Biochemist: Which surface of the target does this nanobody cover? The target is human Toll-like receptor 5 (TLR5), and these are the sequences.

Target: YKYDAYLCFSSKDFTWVQNALLKHLDTQYSDQNRFNLCFEERDFVPGENRIANIQDAIWNSRKIVCLVSRHFLRDGWCLEAFSYAQGRCLSDLNSALIMVVVGSLSQYQLMKHQSIRGFVQKQQYLRWPEDLQDVGWFLHKLSQQI

Starting nanobody: EVQLVESGGGLVQPGGSLRLSCAASGFTFSSYWMGWFRQAPGQEREFVALISWSGGSTDYSDSAKGRFTISRDNAKNTVYLQMNSLKPEDTGVYFCAADYSGSYYDSSGYDYWGQGTQVTVSS

The predicted pose of the binder on its target:
Amino acid sequence: YKYDAYLCFSSKDFTWVQNALLKHLDTQYSDQNRFNLCFEERDFVPGENRIANIQDAIWNSRKIVCLVSRHFLRDGWCLEAFSYAQGRCLSDLNSALIMVVVGSLSQYQLMKHQSIRGFVQKQQYLRWPEDLQDVGWFLHKLSQQI
Amino acid sequence: EVQLVESGGGLVQPGGSLRLSCAASGFTFSSYWMGWFRQAPGQEREFVALISWSGGSTDYSDSAKGRFTISRDNAKNTVYLQMNSLKPEDTGVYFCAADYSGSYYDSSGYDYWGQGTQVTVSS
Repeated sequence: YKYDAYLCFSSKDFTWVQNALLKHLDTQYSDQNRFNLCFEERDFVPGENRIANIQDAIWNSRKIVCLVSRHFLRDGWCLEAFSYAQGRCLSDLNSALIMVVVGSLSQYQLMKHQSIRGFVQKQQYLRWPEDLQDVGWFLHKLSQQI
Repeated sequence: EVQLVESGGGLVQPGGSLRLSCAASGFTFSSYWMGWFRQAPGQEREFVALISWSGGSTDYSDSAKGRFTISRDNAKNTVYLQMNSLKPEDTGVYFCAADYSGSYYDSSGYDYWGQGTQVTVSS
């Protein structure tokens, strides 16, 4: 694989993703970080079809991390990427898709969205912590799944 | 219609105290992180304090730490900033802001903003 993980997120969440995840995980943000990550704002080919870029990112990455916020759930491209990544996971017989819930989304609110419902029903997701002191534990858990 | 209305600003001498309030309406207040930002003339908005949706977690800028206390009352849809030991450097317009996703200190990630309340620290 070209990348350790593709981060799929709404552009409205980019600043959060940069400060919370990229600065601590991505090798291009620090040579002490461990993962070669892919995300749209840096790594997508300008002028290429957006669906083709998403499909290439999913197939060229060992893991797909979907950062499910309220913004993600209102973004048709993010939901399509989630559904496409699920198709890859079934094809490979291994779970390559990691779901992370961001914000105060309840399980009831998450269950309203067909694309993610299977993961929500099985509670197959990590949750970004409300307590900032738990962020270190979260990053460790996420790193173990990647 | 979403509204955030700040109050409690004013003129105070150095070493004094002020308590800012921000009344929220038009959204589910208890689902949102709340933050306070401030802006001096000609400067960008800078982070002051934040509090999680339940009130269980807070953080402060280095300049606010130890002097300011953020709190919230979800029953009254109100967030507060208690400001003690005020300095002339604290002068500016103070804005409350609401954020669903947890953008922390980055003002560009916040969903809703109030109009601000002026705080002036001068002898």

Structural biologist: The surface in question is a patch of helices and loops with a little strand, mixing charged and hydrophobic side chains. Every structure and binding outcome here is a computer prediction, with nothing measured. Nanobody numbering runs sequentially along the chain, and the starting design has no reliable placement on TLR5.

Biochemist: What happens with S101->Y and G102->N in the binder's CDR3?

Structural biologist: Predicted binding stays just as poor. The mutations add an aromatic ring and replace a flexible glycine with an amide side chain, but the nanobody still has no convincing position.

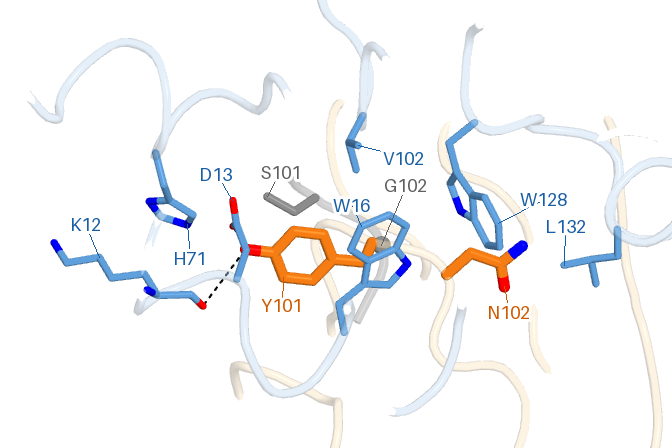
S101->Y and G102->N near target D13, W16 and W128, with old side chains gray, new ones orange and target residues blue. Throughout, dashed lines are the polar contacts of just the one model drawn; the discussion ignores those that don't recur across predictions.

Biochemist: What about Y105->L alone, in the same loop?

Structural biologist: There is no predicted gain over the start. Leucine keeps the position hydrophobic without the ring or hydroxyl, and the placement remains too uncertain to assign contacts.

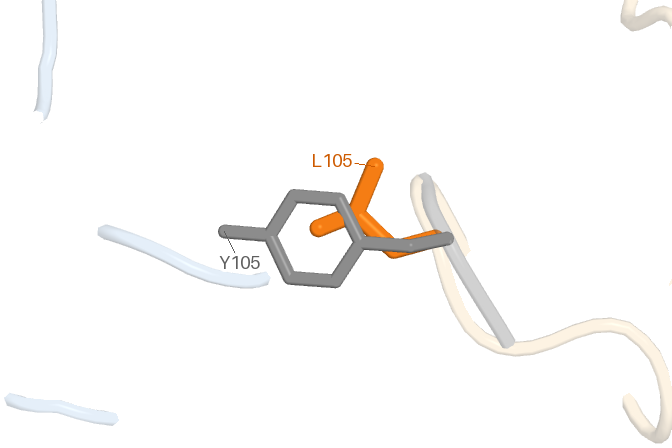
Y105->L, with the old binder laid onto the new pose and no target residue close enough to draw.

Biochemist: And Y100->E, S103->Y and D106->S together?

Structural biologist: This variant is predicted to bind as poorly as the start. It moves an aromatic ring and a negative charge around CDR3 without settling the nanobody anywhere.

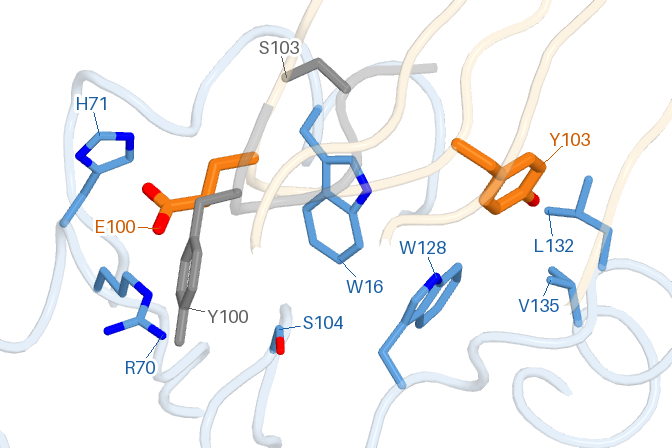
Y100->E and S103->Y, with target residues including W16, R70, H71 and W128.

Biochemist: How does S54->R in CDR2 fare with Y104->M in CDR3?

Structural biologist: Predicted binding is again unchanged. A long positive side chain and a flexible hydrophobic one yield no dependable interface, so the start remains the best design so far.

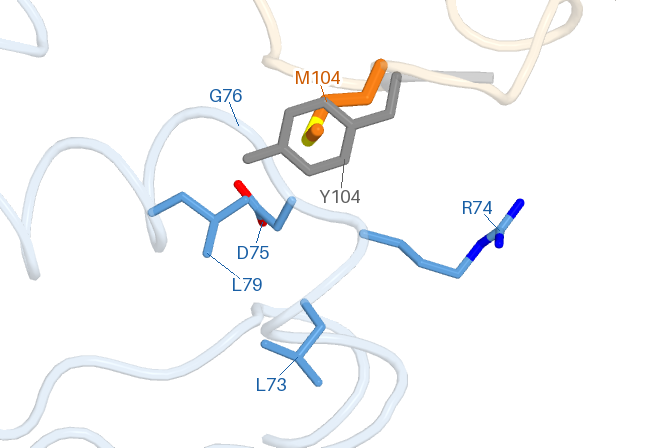
Y104->M near target L73, R74 and D75, with the old binder laid onto the new pose.

Biochemist: What do S31->D and W33->A in CDR1 do alongside Y100->E?

Structural biologist: They bring a predicted gain, and all three are carried forward. The binder loses two large aromatics and gains two acidic groups. Its placement is still unreliable, though, so contacts cannot explain the gain, and no single mutation can take the credit.

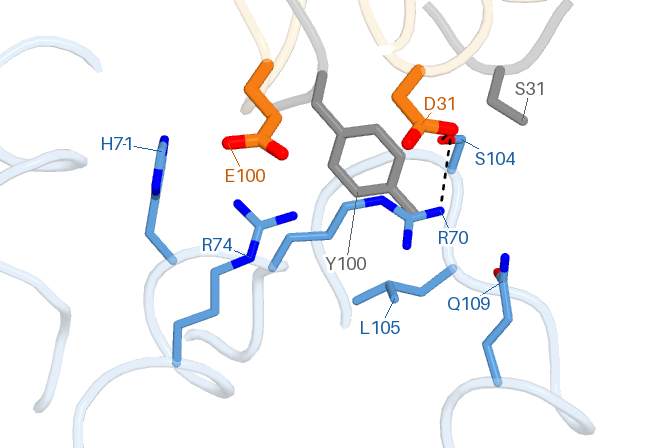
Y100->E and S31->D, with target residues including R70, H71 and S104.

Biochemist: On that background, what about reverting with D31->S and adding G102->N?

Structural biologist: Predicted binding is about the same, and neither mutation is kept. That hints that the binder's D31 is dispensable at this stage, although the asparagine could mask an effect and there is no trustworthy structure to consult.

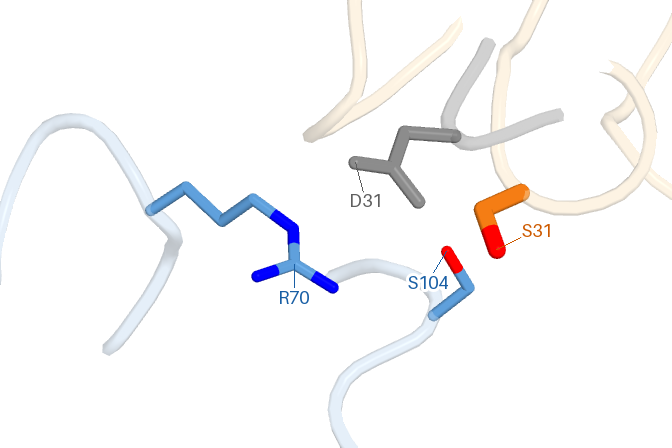
D31->S, shown with target R70 and S104.

Biochemist: And S103->Y by itself?

Structural biologist: It makes little predicted difference. The extra ring leaves the nanobody without a well-defined position, and the best design so far keeps its serine.

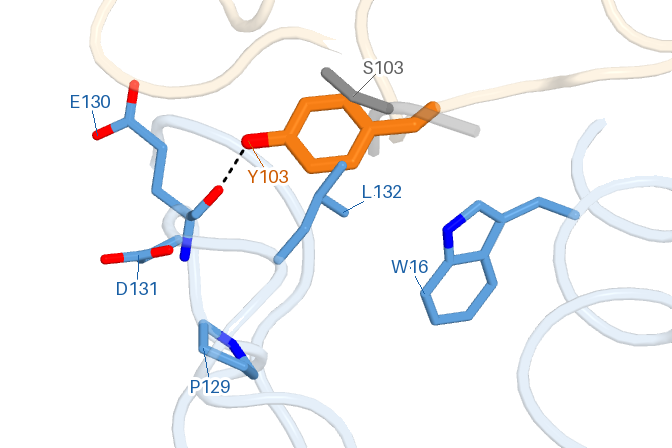
S103->Y, with target residues including W16, E130 and L132.

Biochemist: What comes of S52->Y and S54->K in CDR2, with E100->N?

Structural biologist: Predicted binding is weaker, so the variant is dropped. Two small serines become bulky and the net charge shifts toward positive. Either could matter, but neither design is placed firmly enough to say.

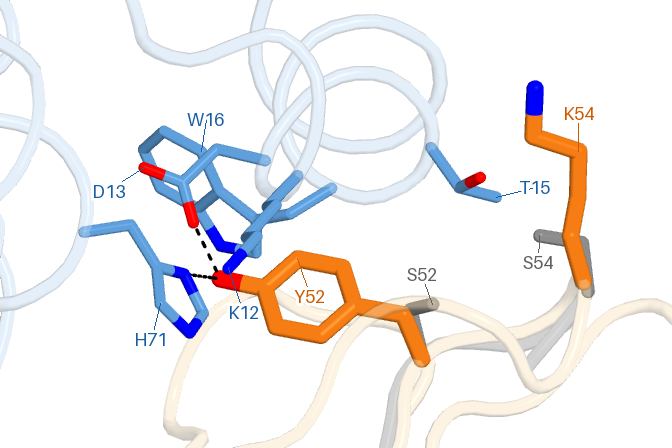
S52->Y and S54->K near target K12, D13 and W16, with the old binder laid onto the new pose.

Biochemist: How about S101->Y with S103->Y?

Structural biologist: That is a large predicted gain, making this the best design so far. The nanobody now has a defined position. Its Y101 hydrogen-bonds to target D13, lies against D13, W16 and V102, and makes a backbone hydrogen bond to W128. Its Y103 rests on target N19, A20, W128, L132 and V135.

Tyrosine plausibly suits this patch because its ring covers hydrophobic surface while its hydroxyl can meet polar neighbours. Yet S103->Y alone changes little, and S101->Y does nothing for the start when paired with G102->N. The rings may cooperate, though no variant isolates Y101 on this background.

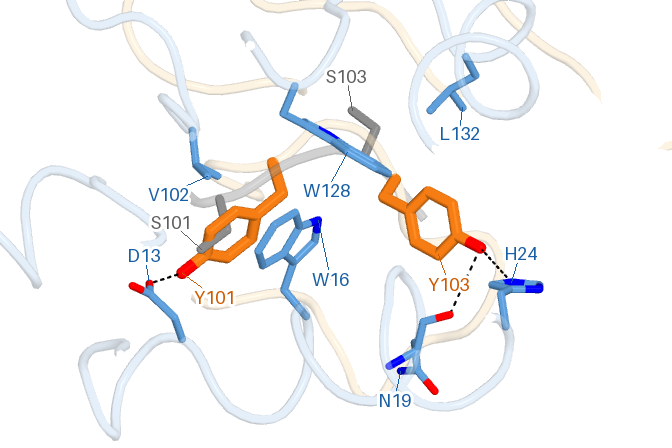
S101->Y and S103->Y, with target residues including D13, W16, N19 and W128.

Biochemist: With those tyrosines in place, what do G102->I, Y104->D and Y105->L do?

Structural biologist: Predicted binding holds about level, so they are not adopted. Where the binder's G102 only grazes target L132, I102 sits against it and makes a backbone hydrogen bond to W128. Binder L105 preserves the old contact with L132. D104, however, only brushes L132, giving up the tyrosine's contacts with target W16 and N19, including a hydrogen bond to the W16 backbone.

Meanwhile, binder Y103 picks up W16 and a hydrogen bond to N19, which may compensate, while Y101 loses its backbone bond to W128. The gains and losses appear to cancel.

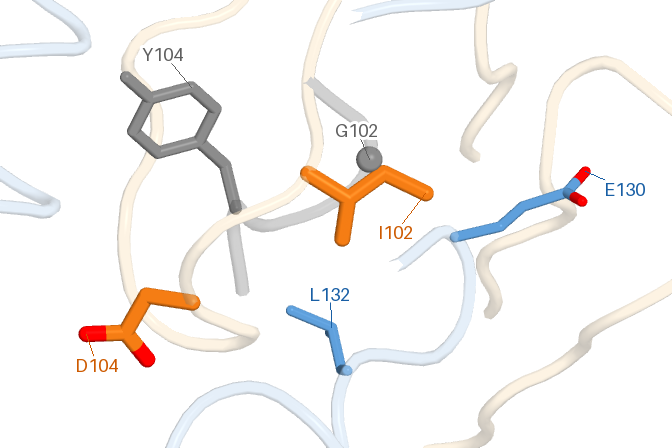
Y104->D and G102->I near target E130 and L132, with the old binder laid onto the new pose.

Biochemist: Suppose G102->I and Y105->L come with S108->G instead.

Structural biologist: The result is a predicted loss, and the variant is set aside. Binder I102 again bonds through its backbone to target W128, and touches E130 and L132. L105 loses steady contact with the target, while G108 skims T15 and N19 much as the serine does.

Binder Y101 loses its backbone bond to W128, and Y103 also comes away from that tryptophan. Those losses may outweigh a new salt bridge between binder D106 and target K23.

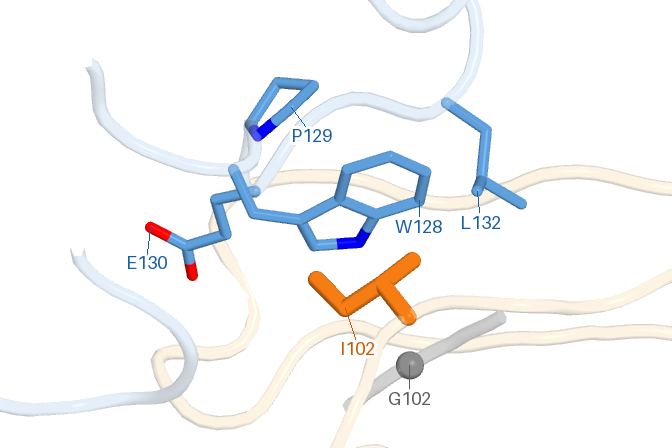
G102->I, shown with target W128, P129, E130 and L132.

Biochemist: What about D106->S and G109->T?

Structural biologist: Binding is predicted to be weaker, so neither is kept. Binder position 106 has no lasting target contact either way, and T109 sits more closely against target T15 than glycine does. Binder Y104 gains a hydrogen bond to the backbone of target A20, while E100 stops packing against target H71. These mixed changes do not clearly explain the loss.

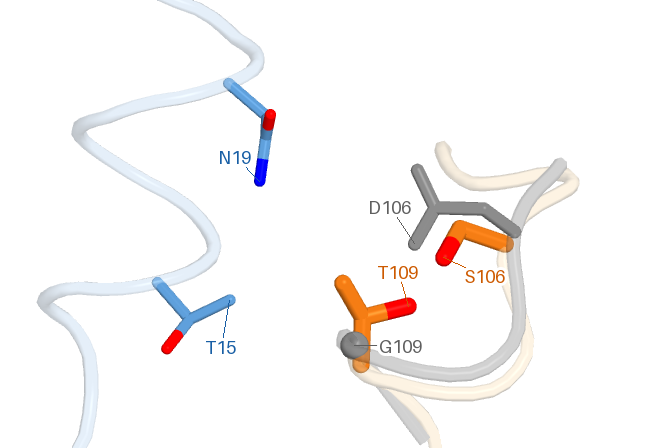
G109->T and D106->S, shown with target T15 and N19.

Biochemist: And combining D99->V, Y104->D, Y105->L, S108->G and G109->T?

Structural biologist: Predicted binding is stronger, and all five join the best design so far. The new residues themselves hardly meet TLR5. V99, G108 and T109 have no consistent contact, D104 and L105 only graze target L132, and the old Y104 contacts with W16 and N19 disappear.

The added contacts lie in other loops. Binder D31 hydrogen-bonds to the backbone of target S104, and binder W53 settles against W128 and makes a backbone hydrogen bond to E130. Some packing is lost, including binder Y103 against W128. The altered CDR3 may let CDR1 and CDR2 seat better. Only D99->V is new to these variants, but the combination is new too, so valine cannot be singled out.

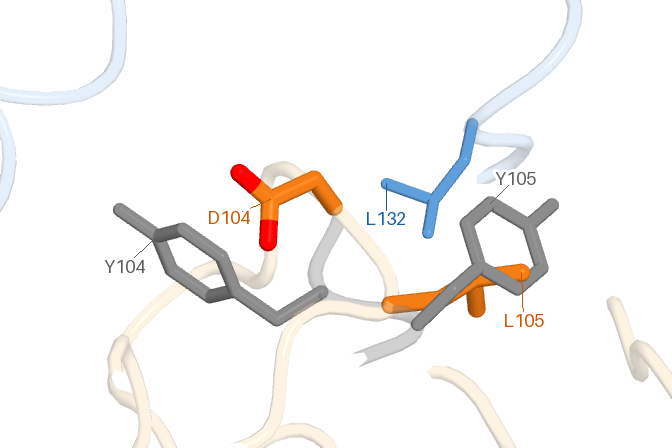
Y104->D and Y105->L near target L132, with the old binder laid onto the new pose.

Biochemist: What do E100->Y and G102->Y do from there?

Structural biologist: They cause a large predicted loss and are discarded. Binder E100 hydrogen-bonds to target H71, despite lying near the like-charged D13. Y100 instead leans on H71 and bonds to the backbone of R70. Binder Y102 trades glycine's backbone bond to target W128 for hydrogen bonds to the E130 and L132 backbones, plus packing against L132.

Elsewhere, binder D31 loses its bond to target S104, L50 leaves L132, and W53 leaves W128. The added rings may make local contacts at the expense of the other loops' fit, though their separate effects are unknown.

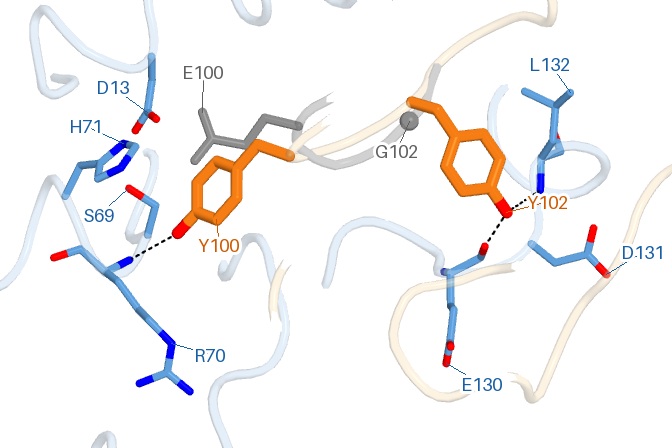
E100->Y and G102->Y, with target residues including D13, R70, H71, E130 and L132.

Biochemist: Which design is best overall?

Structural biologist: The one carrying S31->D, W33->A, D99->V, Y100->E, S101->Y, S103->Y, Y104->D, Y105->L, S108->G and G109->T. Its predicted binding is far stronger than the start's, with moderate confidence in the modelled interface.

Final nanobody: EVQLVESGGGLVQPGGSLRLSCAASGFTFSDYAMGWFRQAPGQEREFVALISWSGGSTDYSDSAKGRFTISRDNAKNTVYLQMNSLKPEDTGVYFCAAVEYGYDLDSGTYDYWGQGTQVTVSS

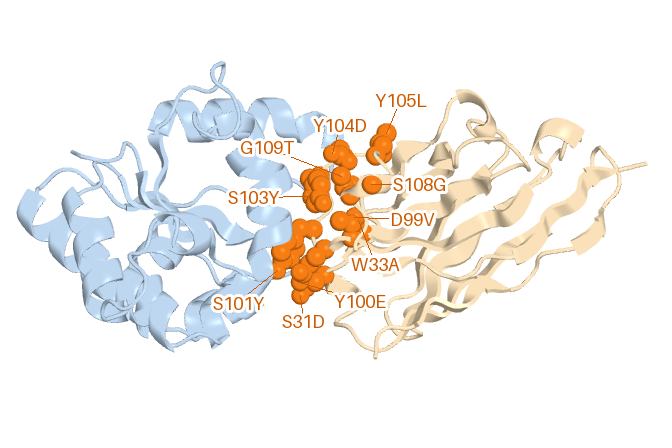
The whole final complex, with the target pale blue, the binder pale orange and side chains that differ from the start as orange spheres.

Biochemist: So what does this target want from a binder?

Structural biologist: The predictions favor tyrosines at binder positions 101 and 103, covering the surface around target W16 and hydrogen-bonding to D13 and N19, while the backbone at 101 and 102 engages W128. In CDR2, the favored design lays W53 against target W128 and L50 against L132, with the small polar S52 and S54 bonding to E130. Acidic binder residues serve another edge, where D31 forms a salt bridge with target R70 and E100 bonds to H71, though neither contribution is isolated.

The predictions argue against replacing binder E100 while adding bulk at 102 or at 52 and 54, and no variant that replaces G102 brings a gain. Nor do they require close contacts from binder positions 104 to 109. They favor a CDR3 that anchors its two tyrosines while letting CDR1 and CDR2 reach the target.